Mutations in a minibinder for an Rrf2 family transcriptional regulator

The target is an Rrf2 family transcriptional regulator, possibly a single domain of it.

Target sequence: MKLNAFGDVCLRTLMLLGAEPDRQMTGREIADAVGIPYNHVSKAVLELKRRGALEVSRGRTGGARITPVGLGLSVGRLLRDLDTQPDIVDCTGSGSDGGRPCPLLAGCRLRSALARAREAFYAELDDTTVAELTGPAATPFPSGPTALPLPTVR
Starting minibinder sequence: SLEEEMEELADFFGDMPESEIMNFNVDNEREAVFMIAVTERKIRKLKRAGKGNSDEVKRLKRRLAEFRRLRREYRAQ

Structure prediction before any mutation:
Amino acid sequence: MKLNAFGDVCLRTLMLLGAEPDRQMTGREIADAVGIPYNHVSKAVLELKRRGALEVSRGRTGGARITPVGLGLSVGRLLRDLDTQPDIVDCTGSGSDGGRPCPLLAGCRLRSALARAREAFYAELDDTTVAELTGPAATPFPSGPTALPLPTVR
Amino acid sequence: SLEEEMEELADFFGDMPESEIMNFNVDNEREAVFMIAVTERKIRKLKRAGKGNSDEVKRLKRRLAEFRRLRREYRAQ
Repeated sequence: MKLNAFGDVCLRTLMLLGAEPDRQMTGREIADAVGIPYNHVSKAVLELKRRGALEVSRGRTGGARITPVGLGLSVGRLLRDLDTQPDIVDCTGSGSDGGRPCPLLAGCRLRSALARAREAFYAELDDTTVAELTGPAATPFPSGPTALPLPTVR
Repeated sequence: SLEEEMEELADFFGDMPESEIMNFNVDNEREAVFMIAVTERKIRKLKRAGKGNSDEVKRLKRRLAEFRRLRREYRAQ
């Protein structure tokens, strides 16, 4: 299972800014540091600012920095909120025009099991905050999130 | 207002490259308003640099019209 692409960009931006919460970074610096195209980073900044997780200062010496709200964000809630795919499999055919219902089971026990697994994934992260992953007491990650797939730029 | 907020964010992102403006996929009204601000700022900067009749400004004006149309479409939803 891979993260939603936009959720991944948002989380990487938060992890970057949360690693140095007193630092302000330009949009260019953020894009270069996370290795993600400028327009994808701009979308992430718009969303994180709407949530109050970032503040932005204007001018040549300005930048974005993480707020206490951003440091306190639940990783699980954030990723769940940004998840636009309600089902892992299309058991009802509603995800495609003219598709047919899954013939396997009445009520589709597979769909229910996968929904519980998806919720368990987010629930595991509900108690994890950005601050816990990036603050002075954070446990170092062996490789960090650079191994996660990036959204395809087109 | 939304326009004022997005103008502040456009100022933060500064001079976005033309390629990023052309490739931006607008997914909601907030993004459309943001890209209107970004594109208008870039056109103004090019005009102040004496490049107001450039092919780049012509392309940016066409893209700006697309963002304004998208804003109207998302606002109507």

The structures and the changes in binding described here were all computed; none was measured in an experiment.

1. The first variant carried Leu9Gln, in helix 1 of the binder. Leu9 packed against the target's Leu46, Lys49 and Val56, a largely nonpolar patch. The mutation is predicted to weaken binding severely, and the starting design remained the current lead. With Gln9 in place, the model no longer gave a trustworthy placement of the binder, so there are no new contacts to read. A likely reason is that glutamine's polar amide is a poor substitute for a greasy side chain beside leucine and valine.

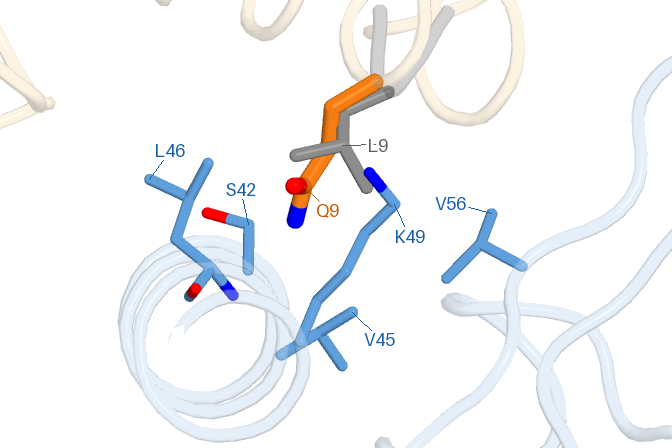
Close-up of Leu9Gln, with the old side chain in gray, the new one in orange and the target's Ser42, Val45, Leu46, Lys49 and Val56 in blue. Only one of the repeated predictions is pictured each time, with dashes for its possible hydrogen bonds; some don't hold up in repeat predictions, and the text doesn't count them.

2. Glu31Pro changed a residue in helix 3 of the binder. Glu31 packed on the target's Lys43 and formed a salt bridge with it. The variant is expected to have greatly reduced affinity, and the current lead was kept. Here too, the interface could not be modelled with confidence. Proline removes the negative charge that paired with Lys43 and is also a poor fit within a helix, so either effect, or both, may be responsible.

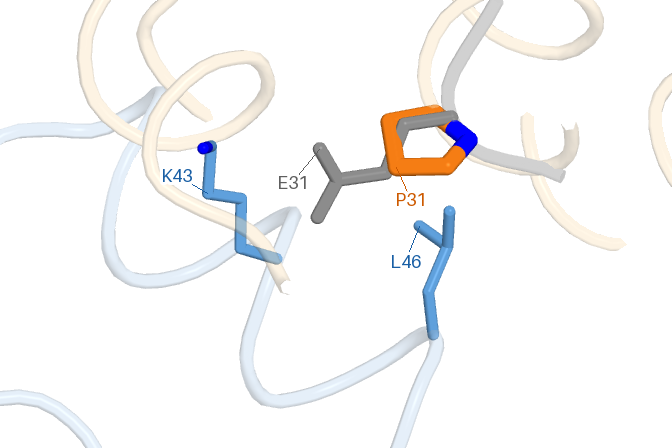
Close-up of Glu31Pro, with the variant laid onto the earlier design's pose and the target's Lys43 and Leu46 drawn.

3. Next came Arg30Tyr, one position earlier in helix 3. The side chain of Arg30 hydrogen-bonded to the backbone of the target's Leu46 and packed on the target's Arg50. The swap is predicted to be deleterious, so the lead did not change. Tyr30 made only slight contact with Leu46, and the salt bridge between the binder's Glu5 and the target's Lys49 disappeared as well. Tyrosine is large and aromatic, but it did not replace the arginine's hydrogen bond, which probably contributed to the loss.

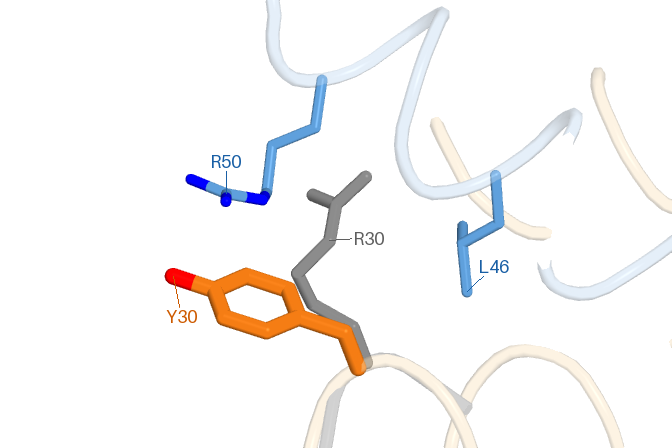
Close-up of Arg30Tyr, showing the target's Leu46 and Arg50.

4. Arg30Asp put an acidic residue at the same position, again replacing the hydrogen bond to Leu46's backbone and the packing on Arg50. The modelled interaction got weaker, and the current lead stood. Asp30 kept only marginal contact with the target's Arg50, and the Glu5–Lys49 salt bridge was lost once more. An acidic group might have been expected to suit a neighboring arginine, but aspartate is much shorter than arginine and may not reach far enough to profit from the opposite charge.

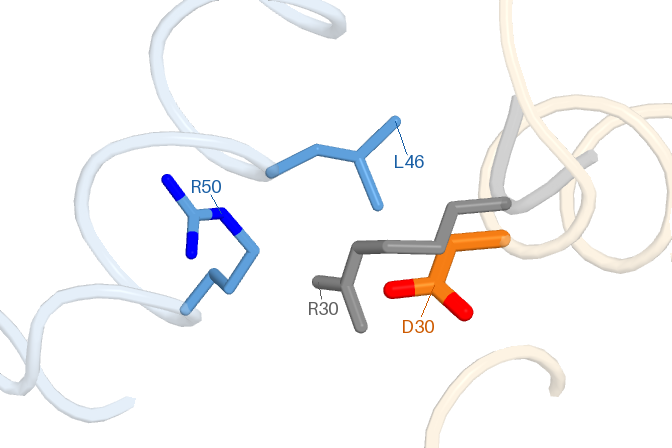
Close-up of Arg30Asp, showing the target's Leu46 and Arg50.

5. Phe13Val trimmed an aromatic residue in helix 1. Phe13 packed on the target's Gly27, Tyr38, Ser42 and Val45, while its backbone hydrogen-bonded to Tyr38. The variant is predicted to bind less well than the current lead, which was retained. Val13 kept the backbone hydrogen bond and the packing on Tyr38 but lost its other contacts; the binder's neighboring Phe12 picked up Val45. With packing lost in one place and gained in another, the contacts alone do not settle the cause.

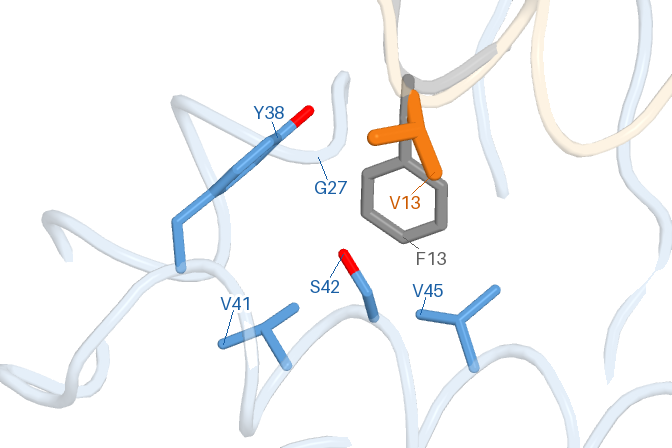
Close-up of Phe13Val, showing the target's Gly27, Tyr38, Val41, Ser42 and Val45.

6. Phe12Met altered the adjacent helix 1 residue. Phe12 packed on the target's Thr26, Gly27, Val56, Gly63 and Ala64. The mutation is predicted to strengthen binding, and this variant became the current lead. Met12 still packed on Thr26, Val56, Gly63 and Ala64, added Val45, and formed a backbone-to-backbone hydrogen bond with Gly27. Methionine is nonpolar like phenylalanine but more flexible, which may let it adapt better to this mix of small and greasy target residues.

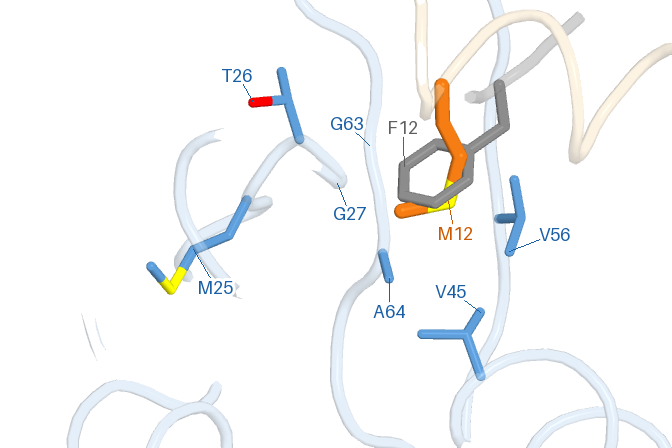
Close-up of Phe12Met, showing the target's Met25, Thr26, Gly27, Val45, Val56, Gly63 and Ala64.

7. Pro17Thr was then added to the Phe12Met design, in the loop after helix 1. Pro17 packed on the target's Tyr38. The change is expected to enhance affinity, and the double mutant took over as the current lead. Thr17 itself only grazed the target's Arg28. The larger shift was at the binder's Asp15, which gained a backbone hydrogen bond and a salt bridge to Arg28, plus a hydrogen bond to Tyr38. Met12 lost its hydrogen bond with Gly27 and its contact with Val45, and Phe13 lost contact with Val41. The new pairing of opposite charges at Asp15 is a plausible source of the gain.

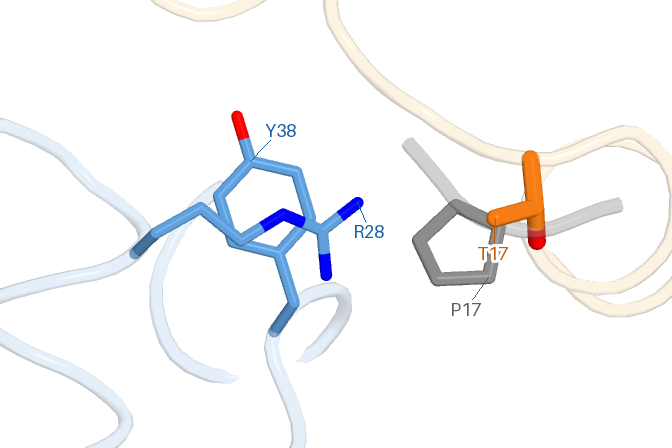
Close-up of Pro17Thr, showing the target's Arg28 and Tyr38.

8. Arg30Ser returned to helix 3, where Arg30 still hydrogen-bonded to the backbone of Leu46 and packed on Arg50. A predicted loss of binding followed, and the double mutant remained in the lead. Ser30 made only a faint contact with Leu46. Serine is polar but small, so it probably cannot cover what the long arginine did. This time the Glu5–Lys49 salt bridge was not reported lost, so the penalty does not seem to depend on it.

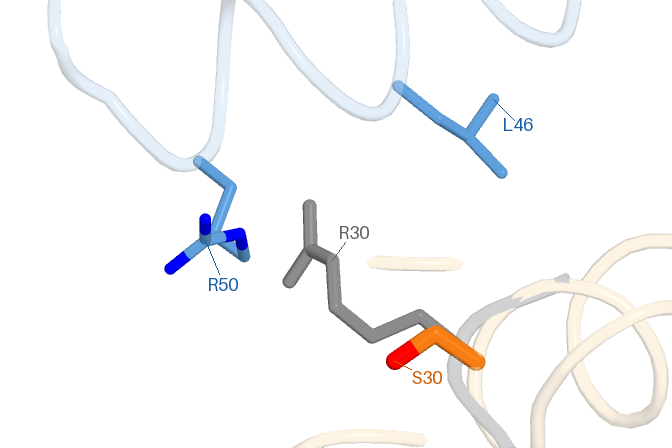
Close-up of Arg30Ser, showing the target's Leu46 and Arg50.

9. Asn25Asp introduced a negative charge in the loop before helix 3. Asn25 touched the target through a backbone hydrogen bond to Lys43. The mutation is predicted to be neutral, and it was not carried forward. Asp25 kept the same backbone hydrogen bond and gained no salt bridge with Lys43. Because the contact comes from the backbone, the identity of the side chain may matter little here.

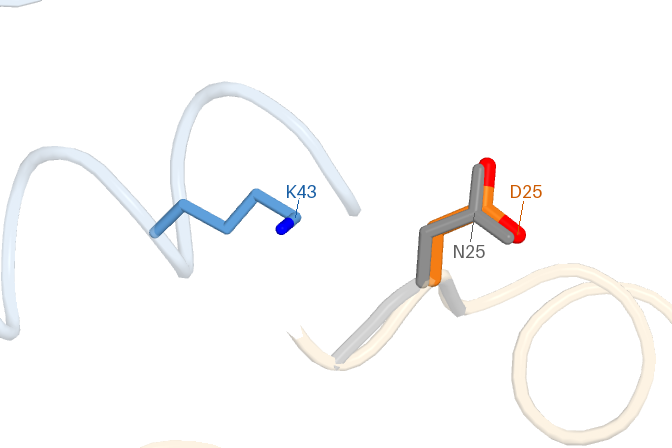
Close-up of Asn25Asp, showing the target's Lys43.

10. Met16Ile exchanged one nonpolar residue for another in the loop after helix 1. Met16 packed on the target's Tyr38. Predicted binding was essentially unchanged, and the current lead stayed in place. Ile16 also packed on Tyr38, while Met12 regained its backbone hydrogen bond with Gly27 and its packing on Val45. Either nonpolar side chain appears able to cover the tyrosine, though the extra Met12 contacts brought no visible benefit.

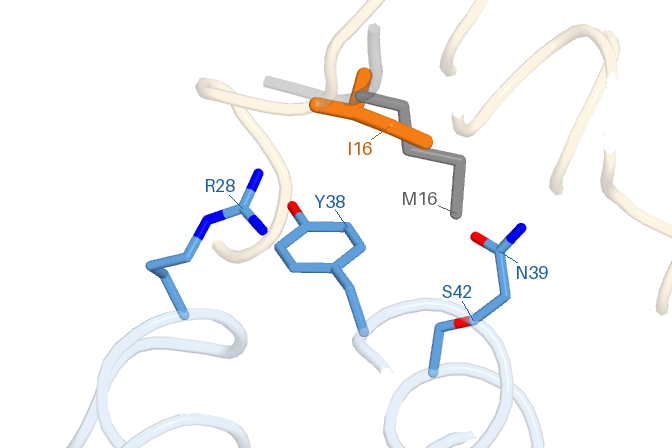
Close-up of Met16Ile, showing the target's Arg28, Tyr38, Asn39 and Ser42.

11. Phe13Gly removed the side chain at position 13 entirely. In the current lead, Phe13 packed on the target's Gly27, Tyr38 and Val45 and made a backbone hydrogen bond to Tyr38. The variant is predicted to bind about as well as the lead, which was left as it was. Gly13 had little more than a trace of contact with Tyr38, and Asp15 lost its salt bridge with Arg28 and its hydrogen bond to Tyr38. So many lost contacts would suggest a penalty, and the model does not show why none appeared.

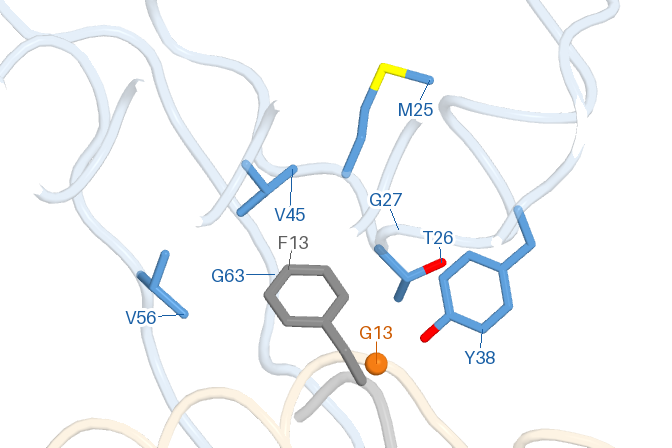
Close-up of Phe13Gly, showing the target's Met25, Thr26, Gly27, Tyr38, Val45, Val56 and Gly63.

12. Glu31Tyr revisited the helix 3 residue that packs on Lys43 and forms a salt bridge with it. The modelled interaction got much weaker, and the lead was unchanged. No dependable binding arrangement emerged for Tyr31. Tyrosine has no negative charge to offer Lys43, which fits the loss, although its bulk may also have contributed.

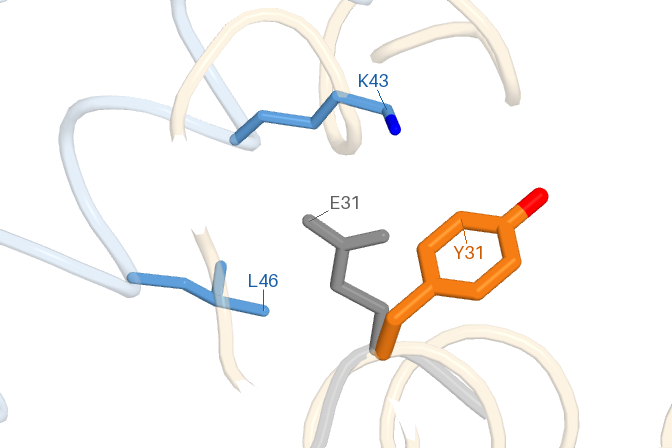
Close-up of Glu31Tyr, with the variant laid onto the earlier design's pose and the target's Lys43 and Leu46 drawn.

13. Asp15Ser tested the loop residue whose contacts had appeared with Pro17Thr: a backbone hydrogen bond, packing and a salt bridge to Arg28, and a hydrogen bond to Tyr38. The swap is expected to leave affinity roughly where it was, and the lead did not move. Ser15 kept the backbone hydrogen bond and hydrogen-bonded to both Arg28 and Tyr38, while Met12 regained Val45. Serine's polar hydroxyl may compensate for the missing charge.

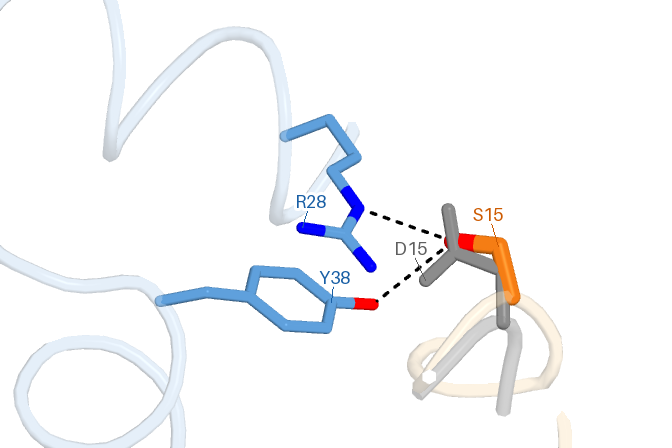
Close-up of Asp15Ser, showing the target's Arg28 and Tyr38.

14. Phe13Tyr added a hydroxyl to the aromatic ring that packed on Gly27, Tyr38 and Val45. It is predicted to be strongly deleterious, and the lead was kept. Tyr13 retained all of the old contacts and added packing on Val56 and a hydrogen bond to the backbone of Ala64. Elsewhere, Asp15 lost its salt bridge with Arg28 and its hydrogen bond to Tyr38, and Phe34 lost Ser42. The same Asp15 losses accompanied the neutral Phe13Gly, so they are not a sufficient explanation. The polar hydroxyl may be unwelcome in mostly nonpolar surroundings.

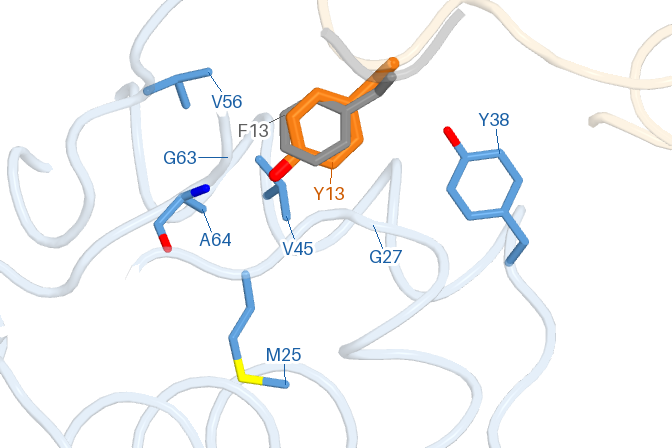
Close-up of Phe13Tyr, showing the target's Met25, Gly27, Tyr38, Val45, Val56, Gly63 and Ala64.

15. Glu20Gln neutralized an acidic residue in helix 2. Glu20 formed a salt bridge with Arg28, packed on Tyr38 and made a backbone hydrogen bond to Asn39. No meaningful change in affinity is predicted, and the lead held. Gln20 kept the backbone hydrogen bond and packed on Asn39. Asp15 lost its backbone hydrogen bond and salt bridge to Arg28, Met12 exchanged Gly63 for Gly62, and Phe13 gained Gly63 and a backbone hydrogen bond to Ser42. The retained and new contacts may offset the lost charge pairing.

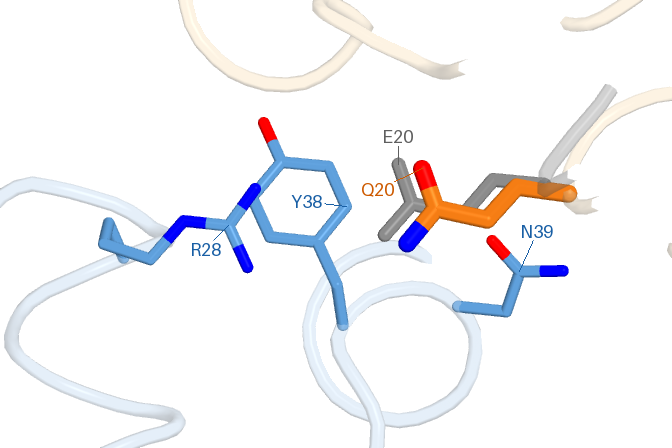
Close-up of Glu20Gln, showing the target's Arg28, Tyr38 and Asn39.

16. Asp11Glu lengthened an acidic side chain in helix 1 that formed a salt bridge with the target's Arg58. The mutation is predicted to be neutral, so the current lead was retained. Glu11 made the same salt bridge. Met12 gained Gly62 and Phe13 gained Ala64, while Asp15 lost its salt bridge with Arg28 and its hydrogen bond to Tyr38. Both acids carry the charge that Arg58 can pair with, which probably explains the similar result.

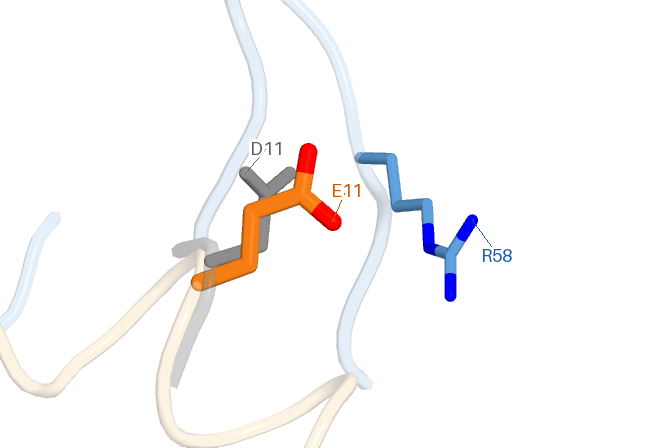
Close-up of Asp11Glu, showing the target's Arg58.

The best design overall is the starting sequence with Phe12Met + Pro17Thr, predicted to bind far more strongly than the starting design.

Final minibinder sequence: SLEEEMEELADMFGDMTESEIMNFNVDNEREAVFMIAVTERKIRKLKRAGKGNSDEVKRLKRRLAEFRRLRREYRAQ

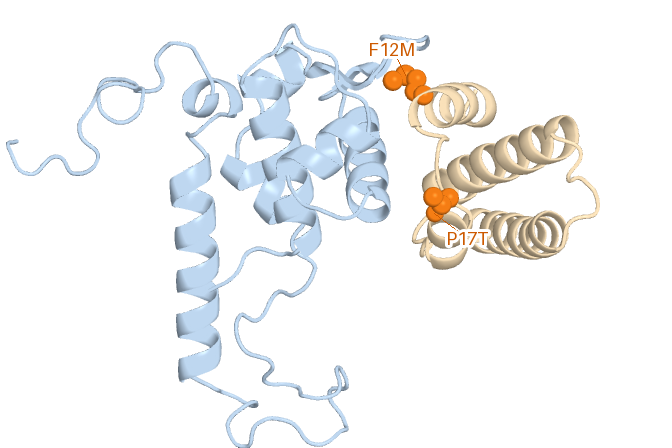
The whole final complex, with the target in pale blue, the binder in pale orange and the side chains that differ from the start as orange spheres.

What this target wants from a binder, as far as the predictions go, is a nonpolar core flanked by well-placed charges. At position 9, they favor leucine against Leu46, Lys49 and Val56, and glutamine should be avoided. At position 12, flexible methionine is favored over phenylalanine beside Val56 and the small residues near it.

In helix 3, the predictions favor keeping Glu31 opposite Lys43; proline and tyrosine both fared very badly there. They also favor a long arginine at position 30, which reaches Leu46's backbone and Arg50. Tyrosine, aspartate and serine all fell short.

Position 13 calls for caution. Tyrosine looks harmful and valine was worse in the starting design, yet glycine was neutral in the later lead, so the value of phenylalanine's packing remains uncertain.

Around Arg28 and Tyr38, threonine at position 17 is favored over proline, perhaps because it lets Asp15 engage the target. That region tolerates change: serine at 15, isoleucine at 16 and glutamine at 20 were each neutral when tried singly. Position 11 accepts either acid opposite Arg58, and position 25 accepts asparagine or aspartate. Glu5, Asp27, Phe24 and Phe34 also contact the target in the final model, but they were never mutated, so their importance is untested.